Researcher: The target is a PPOX class F420-dependent oxidoreductase: MASIPESFHDLFERETYAHFATVMPDGTPQVTPVWVDYDVEADRVLVNTARGRRKEQNASRDPKVGLSMVDPDDPYRFVSVRGEVDELTEEGAVEHINELARRYMDAEEYPGLDEEEGARVQIRIRPDDVAAGGAD

The starting antibody Fv, numbered sequentially along each chain, is: VH: QLQLQESGPGLVKPSETLTLTCTVSGGSISDSSDFWVWIRQPPGKGLEWIGHIQVDGATDYNPSLKSRVTVSVDTSKNQFSLKLNSVAATDTALYYCARLNSRGLGLAPAIWGQGTLVTVSS VL: QSALTQPASVSGSPGQSITISCTGTSSDDLLEFGVSWYQQHPGKAPELMIYKIIKRPSGVSDRFSGSKSGNTASLTISGLQAEDEADYYCSSLPATYSRVFGGGTKLTVL

Computed backbone of the complex, before any changes:
Amino acid sequence: MASIPESFHDLFERETYAHFATVMPDGTPQVTPVWVDYDVEADRVLVNTARGRRKEQNASRDPKVGLSMVDPDDPYRFVSVRGEVDELTEEGAVEHINELARRYMDAEEYPGLDEEEGARVQIRIRPDDVAAGGAD
Amino acid sequence: QLQLQESGPGLVKPSETLTLTCTVSGGSISDSSDFWVWIRQPPGKGLEWIGHIQVDGATDYNPSLKSRVTVSVDTSKNQFSLKLNSVAATDTALYYCARLNSRGLGLAPAIWGQGTLVTVSS
Amino acid sequence: QSALTQPASVSGSPGQSITISCTGTSSDDLLEFGVSWYQQHPGKAPELMIYKIIKRPSGVSDRFSGSKSGNTASLTISGLQAEDEADYYCSSLPATYSRVFGGGTKLTVL
């Protein structure tokens, strides 16, 4: 069990894009950019998506995931996480994507939620291995 | 007002190296949150991202061009440059430089140069 | 080859509203977080019209609006005017800060 070092928590409080890796049915990786969040008390990395999306289907089937993010102001400062999804929940997922929209978009709500086909889901990731580097 | 101006040859022979320079005025290449970008547009076709550089020299390139591209910055001249090796006719395009700020406008380049046409011909 | 698909052309009459679509590939959700739209008149550099899916830069007319549903982003131009005749490109954030552009849409005002 690993946690994100406190000196790198700022990356989860800014407009940092992460690359989220999930496992396809054929065993190959899929990697997509995502907004990312960190629940410090629970020690969980959070990704918001919707039911039916490729990353959601992959994570539902195979909980093994990876995530990498780079400081937008310093490409040598990074956090890399290898972990497992231990919860995919719709509970609080709409409130969560709206909170992320305020951070990343300066928007009160995520646009087009009412028009989405799938319900919003929060992917909760237990970090098993954390690498962090670059400090100035 | 921040302004960008491309300069370089209009004609380059096949297999040679294309070098373009973008001069920044009304501002400076000094902030690590600025990304200085090269984009091109073949005649009658769409826009293609080439690569970008930050003030500390960090670069990222379009994978399809990565083996032939170098972007560099010269803060003393307030300029950044594109070097494209081994050019071919398919490299004929209008070349733009642009500025993207990581903290504004959704990571979208918002300030562009006027563009300079480069023709690759023997 | 572009990962973002736009129609090659659209047309409309003055005063009408038109919509230009930009569809990402299903596997990567490229449009979810960072869609921008550019207007390009002949012989001119592209001009940013919409960023972060829905926002307009200062100085851009409120006749231009952006939206997104699923993996399709849309640029809507209301009250179409002759000067809106131009090429329009969508763009999204791929894996790094390098952006991907759609193939472009030619808007003709009839």

Modeller: All structures and binding outcomes here are a model's predictions, not laboratory measurements.

Researcher: What does light Glu32→Asp + Lys55→Phe do?

Modeller: Predicted binding is reduced, with no reliable pose. Light Glu32 forms salt bridges with target Arg53 and Arg120, which the shorter aspartate may struggle to reach. Light Lys55 only grazes the target, but its swap could also contribute.

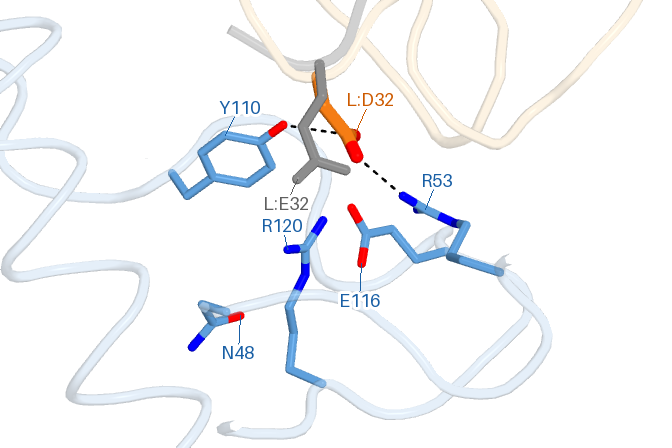
Light Glu32→Asp, old side chain gray and new orange, with target Arg53, Tyr110 and Arg120 in blue. Only one of the repeated predictions is pictured each time, with dashes for its possible hydrogen bonds; the description keeps to bonds found in a majority of the models.

Researcher: And light Asp28→Tyr + Ile53→Val?

Modeller: This variant is less likely to bind, and the model cannot place it confidently. Light Asp28 is peripheral, whereas light Ile53 rests against target Met105 and Pro111. Valine may cover that hydrophobic patch less well, though neither swap is isolated.

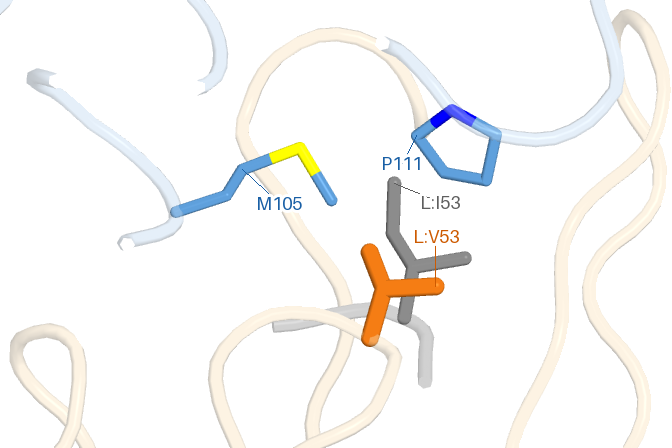
Light Ile53→Val beside target Met105 and Pro111.

Researcher: What about heavy Ala58→Val + light Leu93→Trp?

Modeller: Predicted binding is unchanged, so neither is kept. Light Leu93 brushes target Tyr17 and Pro33, and neither new residue makes a lasting contact. Elsewhere, light Tyr97 meets target His19 while heavy Leu107 leaves target Tyr17, perhaps an even trade.

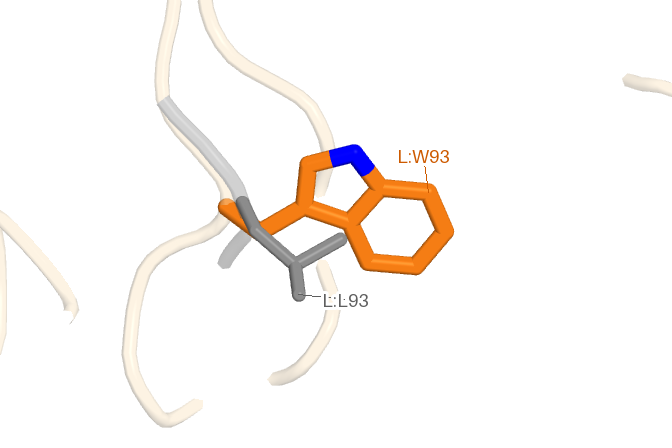
Light Leu93→Trp, with the old binder laid onto the new pose.

Researcher: Heavy Ser33→Lys + light Ser27→Trp?

Modeller: The pair is predicted to be deleterious, leaving the pose uncertain. The serines skim target Asp73 and Arg54, respectively. Either larger replacement might crowd the interface's edge.

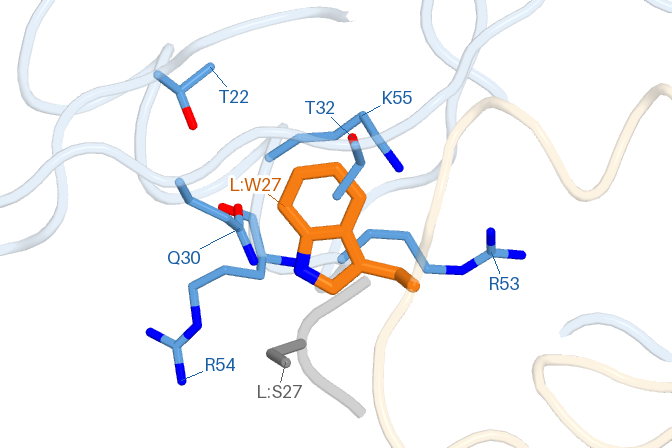
Light Ser27→Trp, laid onto the earlier pose, near target Arg53, Arg54 and Lys55.

Researcher: How does heavy Gln54→Asn + light Lys52→Arg fare?

Modeller: Predicted binding is reduced, and no dependable pose emerges. Heavy Gln54 has no steady partner, but light Lys52 pairs with target Glu15 and hydrogen-bonds to the backbone of target Tyr104. Arginine keeps the charge, yet its broader tip may not suit that geometry.

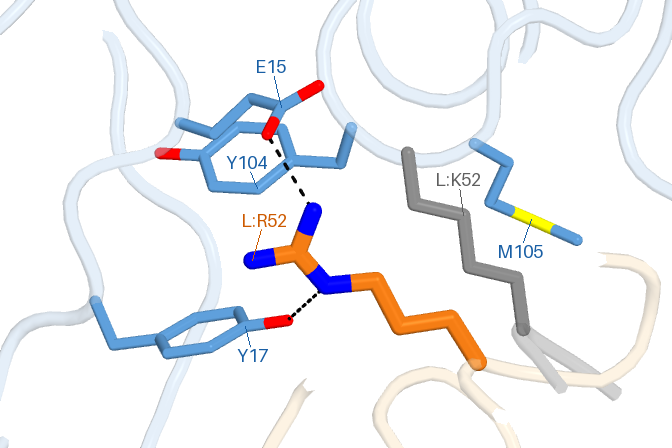
Light Lys52→Arg near target Glu15 and Tyr104.

Researcher: What does light Tyr97→Trp do alone?

Modeller: It is predicted to be neutral and is not kept. The tyrosine has no consistent contact, while tryptophan lies against target His19 and Pro33. The contacts do not explain why this added packing brings no gain.

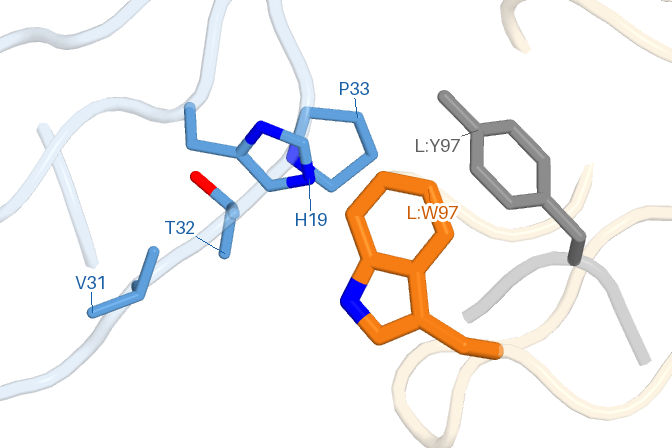
Light Tyr97→Trp near target His19 and Pro33, with the old binder laid onto the new pose.

Researcher: And light Glu32→Gln?

Modeller: Binding becomes less likely, by the model, with no settled pose. Glutamine is about glutamate's size but uncharged, which suggests that target Arg53 and Arg120 need a negative partner here.

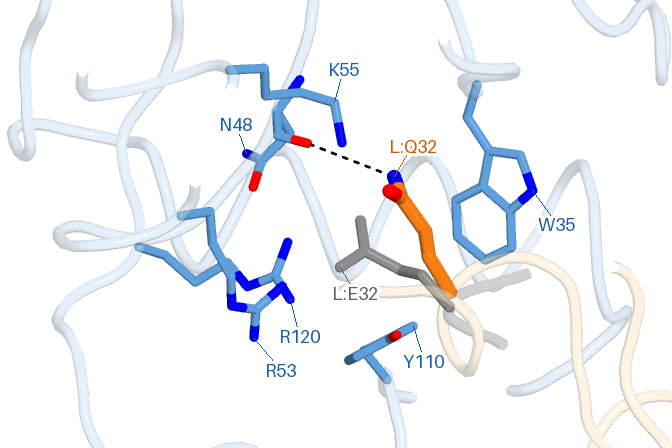
Light Glu32→Gln among target Arg53, Tyr110 and Arg120.

Researcher: What about light Glu32→Tyr + Lys55→Glu?

Modeller: Predicted binding is reduced, and the pose is unresolved. Tyrosine cannot replace the salt bridges to those arginines. The new glutamate might also repel target Asp106, which light Lys55 only brushes.

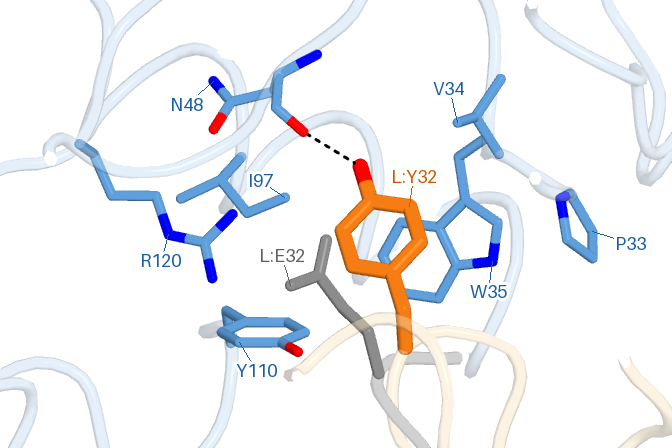
Light Glu32→Tyr near target Trp35, Tyr110 and Arg120.

Researcher: Light Ser27→Asp + Leu93→Trp?

Modeller: Predicted binding is unchanged, so the starting design remains the current lead. Glancing contacts with target Arg54, Tyr17 and Pro33 disappear, and they apparently contribute little in this design.

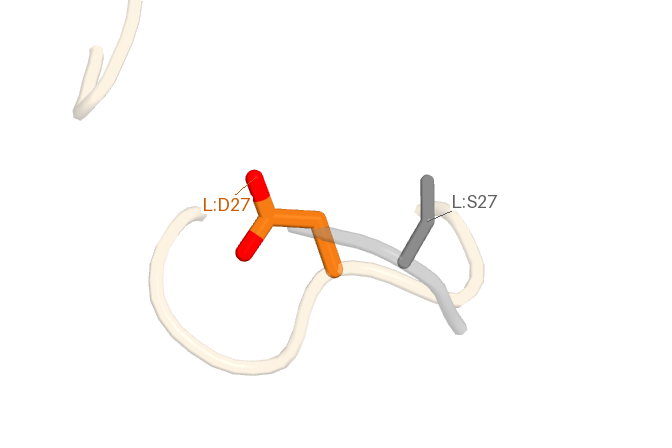
Light Ser27→Asp, with the old binder laid onto the new pose.

Researcher: What happens with light Asp29→Asn + Pro94→Gly?

Modeller: This is predicted to be deleterious, without a trustworthy pose. Asparagine lacks the charge for light Asp29's salt bridge to target Lys55. Light Pro94 hardly touches the target, but glycine could loosen its loop, so either swap may be responsible.

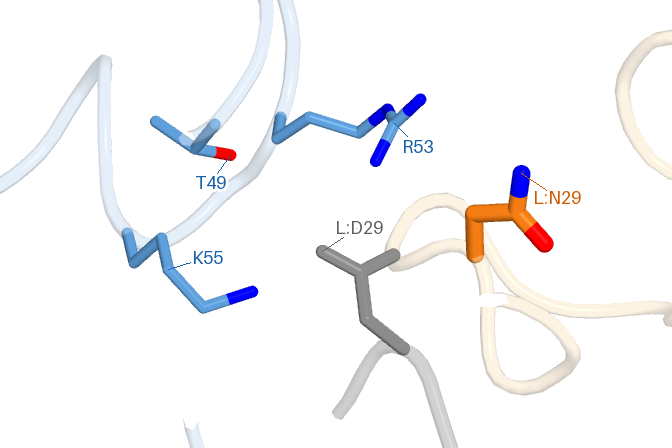
Light Asp29→Asn beside target Thr49, Arg53 and Lys55.

Researcher: And heavy Ser32→Pro + light Thr96→Leu?

Modeller: Predicted binding is greatly improved, and this becomes the current lead. Heavy Ser32 merely grazes target Asp73, whereas proline nestles against target Pro75. Light Thr96 has no steady contact, whereas leucine packs against target His19 and hydrogen-bonds to it through its own backbone. Nearby, heavy Ser33 gains a hydrogen bond to target Pro72's backbone. Added nonpolar packing plausibly helps, but the swaps' contributions cannot be separated.

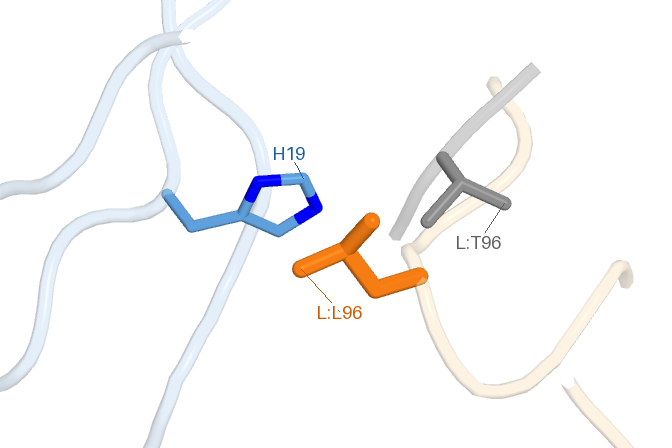
Light Thr96→Leu beside target His19.

Researcher: How does heavy Ser102→Tyr + light Ser27→Trp compare with that lead?

Modeller: It is far less likely to bind, by the model, and has no convincing pose. Heavy Ser102 hydrogen-bonds to target Pro72's backbone, a close approach that tyrosine probably cannot reproduce. Tryptophan at light 27, bordering target Arg54, also appears in an earlier deleterious pair and may share the blame.

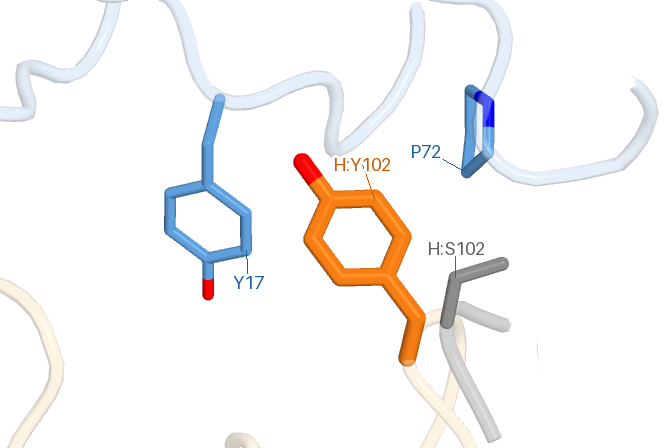
Heavy Ser102→Tyr near target Tyr17 and Pro72.

Researcher: Light Ser27→Asp + Lys55→Phe?

Modeller: Predicted binding is sharply reduced. In the current lead, light Lys55 forms a salt bridge with target Asp106, which phenylalanine trades for packing against target Met105 and Asp106. Light Asp27 still skims target Arg54 and belongs to an earlier neutral pair, so the lost bridge seems the likelier cause.

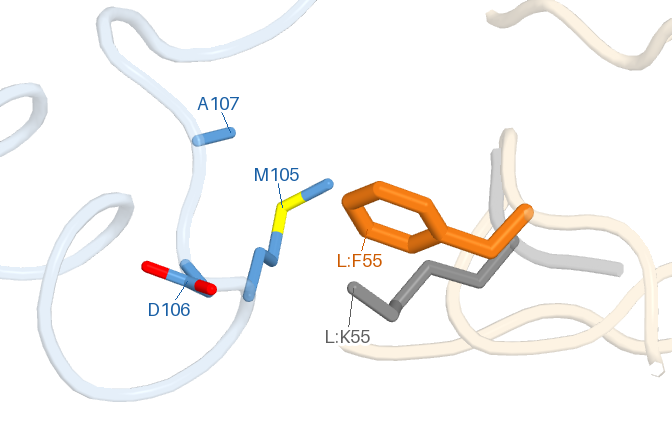
Light Lys55→Phe beside target Met105, Asp106 and Ala107.

Researcher: What about light Asp28→Thr + Leu93→Asp?

Modeller: The pair is predicted to be strongly deleterious, with the pose in doubt. Light Leu93 now lies against target Tyr17, and aspartate would put a charge beside that aromatic ring. Light Asp28 only brushes target Gln30, though its swap cannot be cleared.

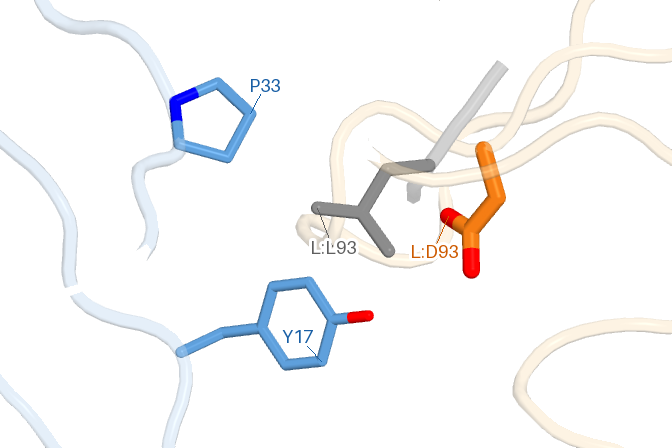
Light Leu93→Asp near target Tyr17 and Pro33.

Researcher: And light Phe33→Ile?

Modeller: Predicted binding is improved, and the swap joins the current lead. Phenylalanine contacts target Val34 and Trp35; isoleucine keeps Trp35 and exchanges Val34 for Tyr17 and Pro33. The smaller, branched side chain seems to fit this hydrophobic surface better, even though light Ser69 loses its packing against target Glu115.

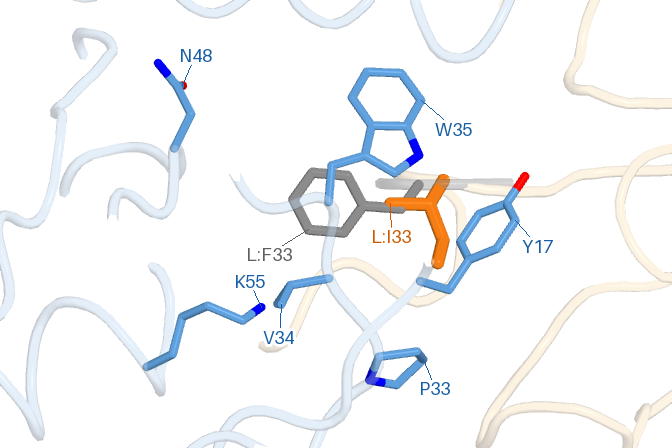
Light Phe33→Ile among target Tyr17, Pro33, Val34 and Trp35.

Researcher: What does heavy Ser33→Thr + Leu105→Phe do?

Modeller: It is predicted to be beneficial, and both swaps are kept. Heavy 33 gives up its hydrogen bond to target Pro72 and instead packs against target Asp73, perhaps helped by threonine's extra methyl group. Heavy 105 has no stable target contact before or after, so the contacts do not settle where the gain arises.

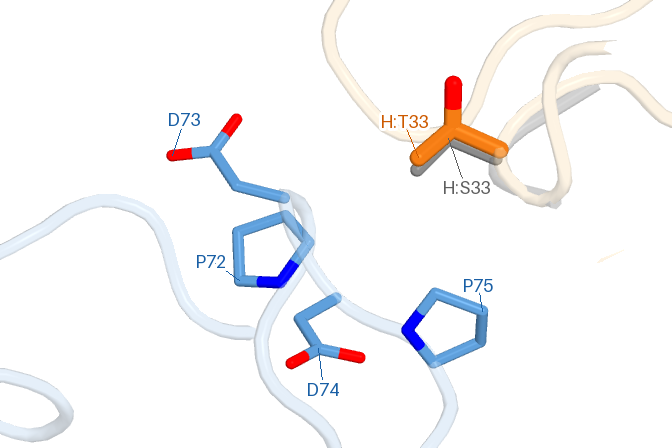
Heavy Ser33→Thr beside target Pro72, Asp73 and Pro75.

Researcher: Which design ranks best overall?

Modeller: The one carrying heavy Ser32→Pro + Ser33→Thr + Leu105→Phe and light Phe33→Ile + Thr96→Leu. Its interface is confidently modelled, and predicted binding is greatly improved over the start.

Its sequence is: VH: QLQLQESGPGLVKPSETLTLTCTVSGGSISDPTDFWVWIRQPPGKGLEWIGHIQVDGATDYNPSLKSRVTVSVDTSKNQFSLKLNSVAATDTALYYCARLNSRGFGLAPAIWGQGTLVTVSS VL: QSALTQPASVSGSPGQSITISCTGTSSDDLLEIGVSWYQQHPGKAPELMIYKIIKRPSGVSDRFSGSKSGNTASLTISGLQAEDEADYYCSSLPALYSRVFGGGTKLTVL

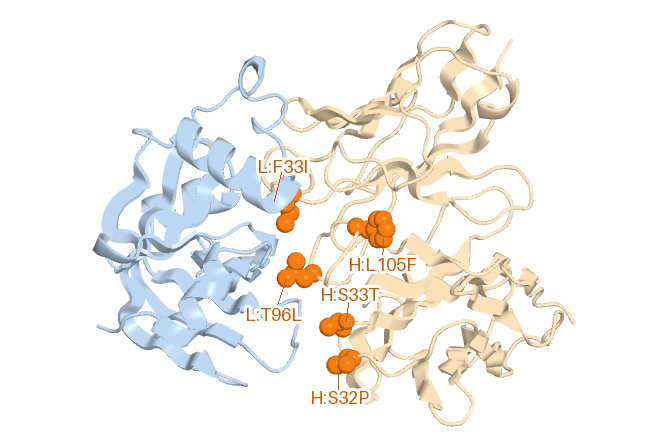
The final complex, target pale blue and binder pale orange, with side chains that differ from the start as orange spheres.

Researcher: What does this target want from a binder?

Modeller: The predictions favor matched charges on the light chain: Asp29 and Glu32 facing the target's Arg53, Lys55 and Arg120, and lysines at light 52 and 55 facing target Glu15 and Asp106. The evidence is clearest for light Glu32.

They also favor aliphatic packing. Light Ile33, Leu93 and Leu96, with heavy Leu107, cover the patch around target Tyr17, His19, Pro33 and Trp35, while light Ile53 and Ile54 cover target Met105 and Pro111. Along the target's Pro72 to Pro75 loop, compact heavy Pro32, Thr33 and Ser102 fit closely, and heavy Arg103 pairs with target Asp73.

The predictions argue against neutralizing or reshaping the salt-bridging residues, shrinking light 53, charging light 93, or placing large aromatics at light 27 and heavy 102, although most of these cautions rest on paired swaps.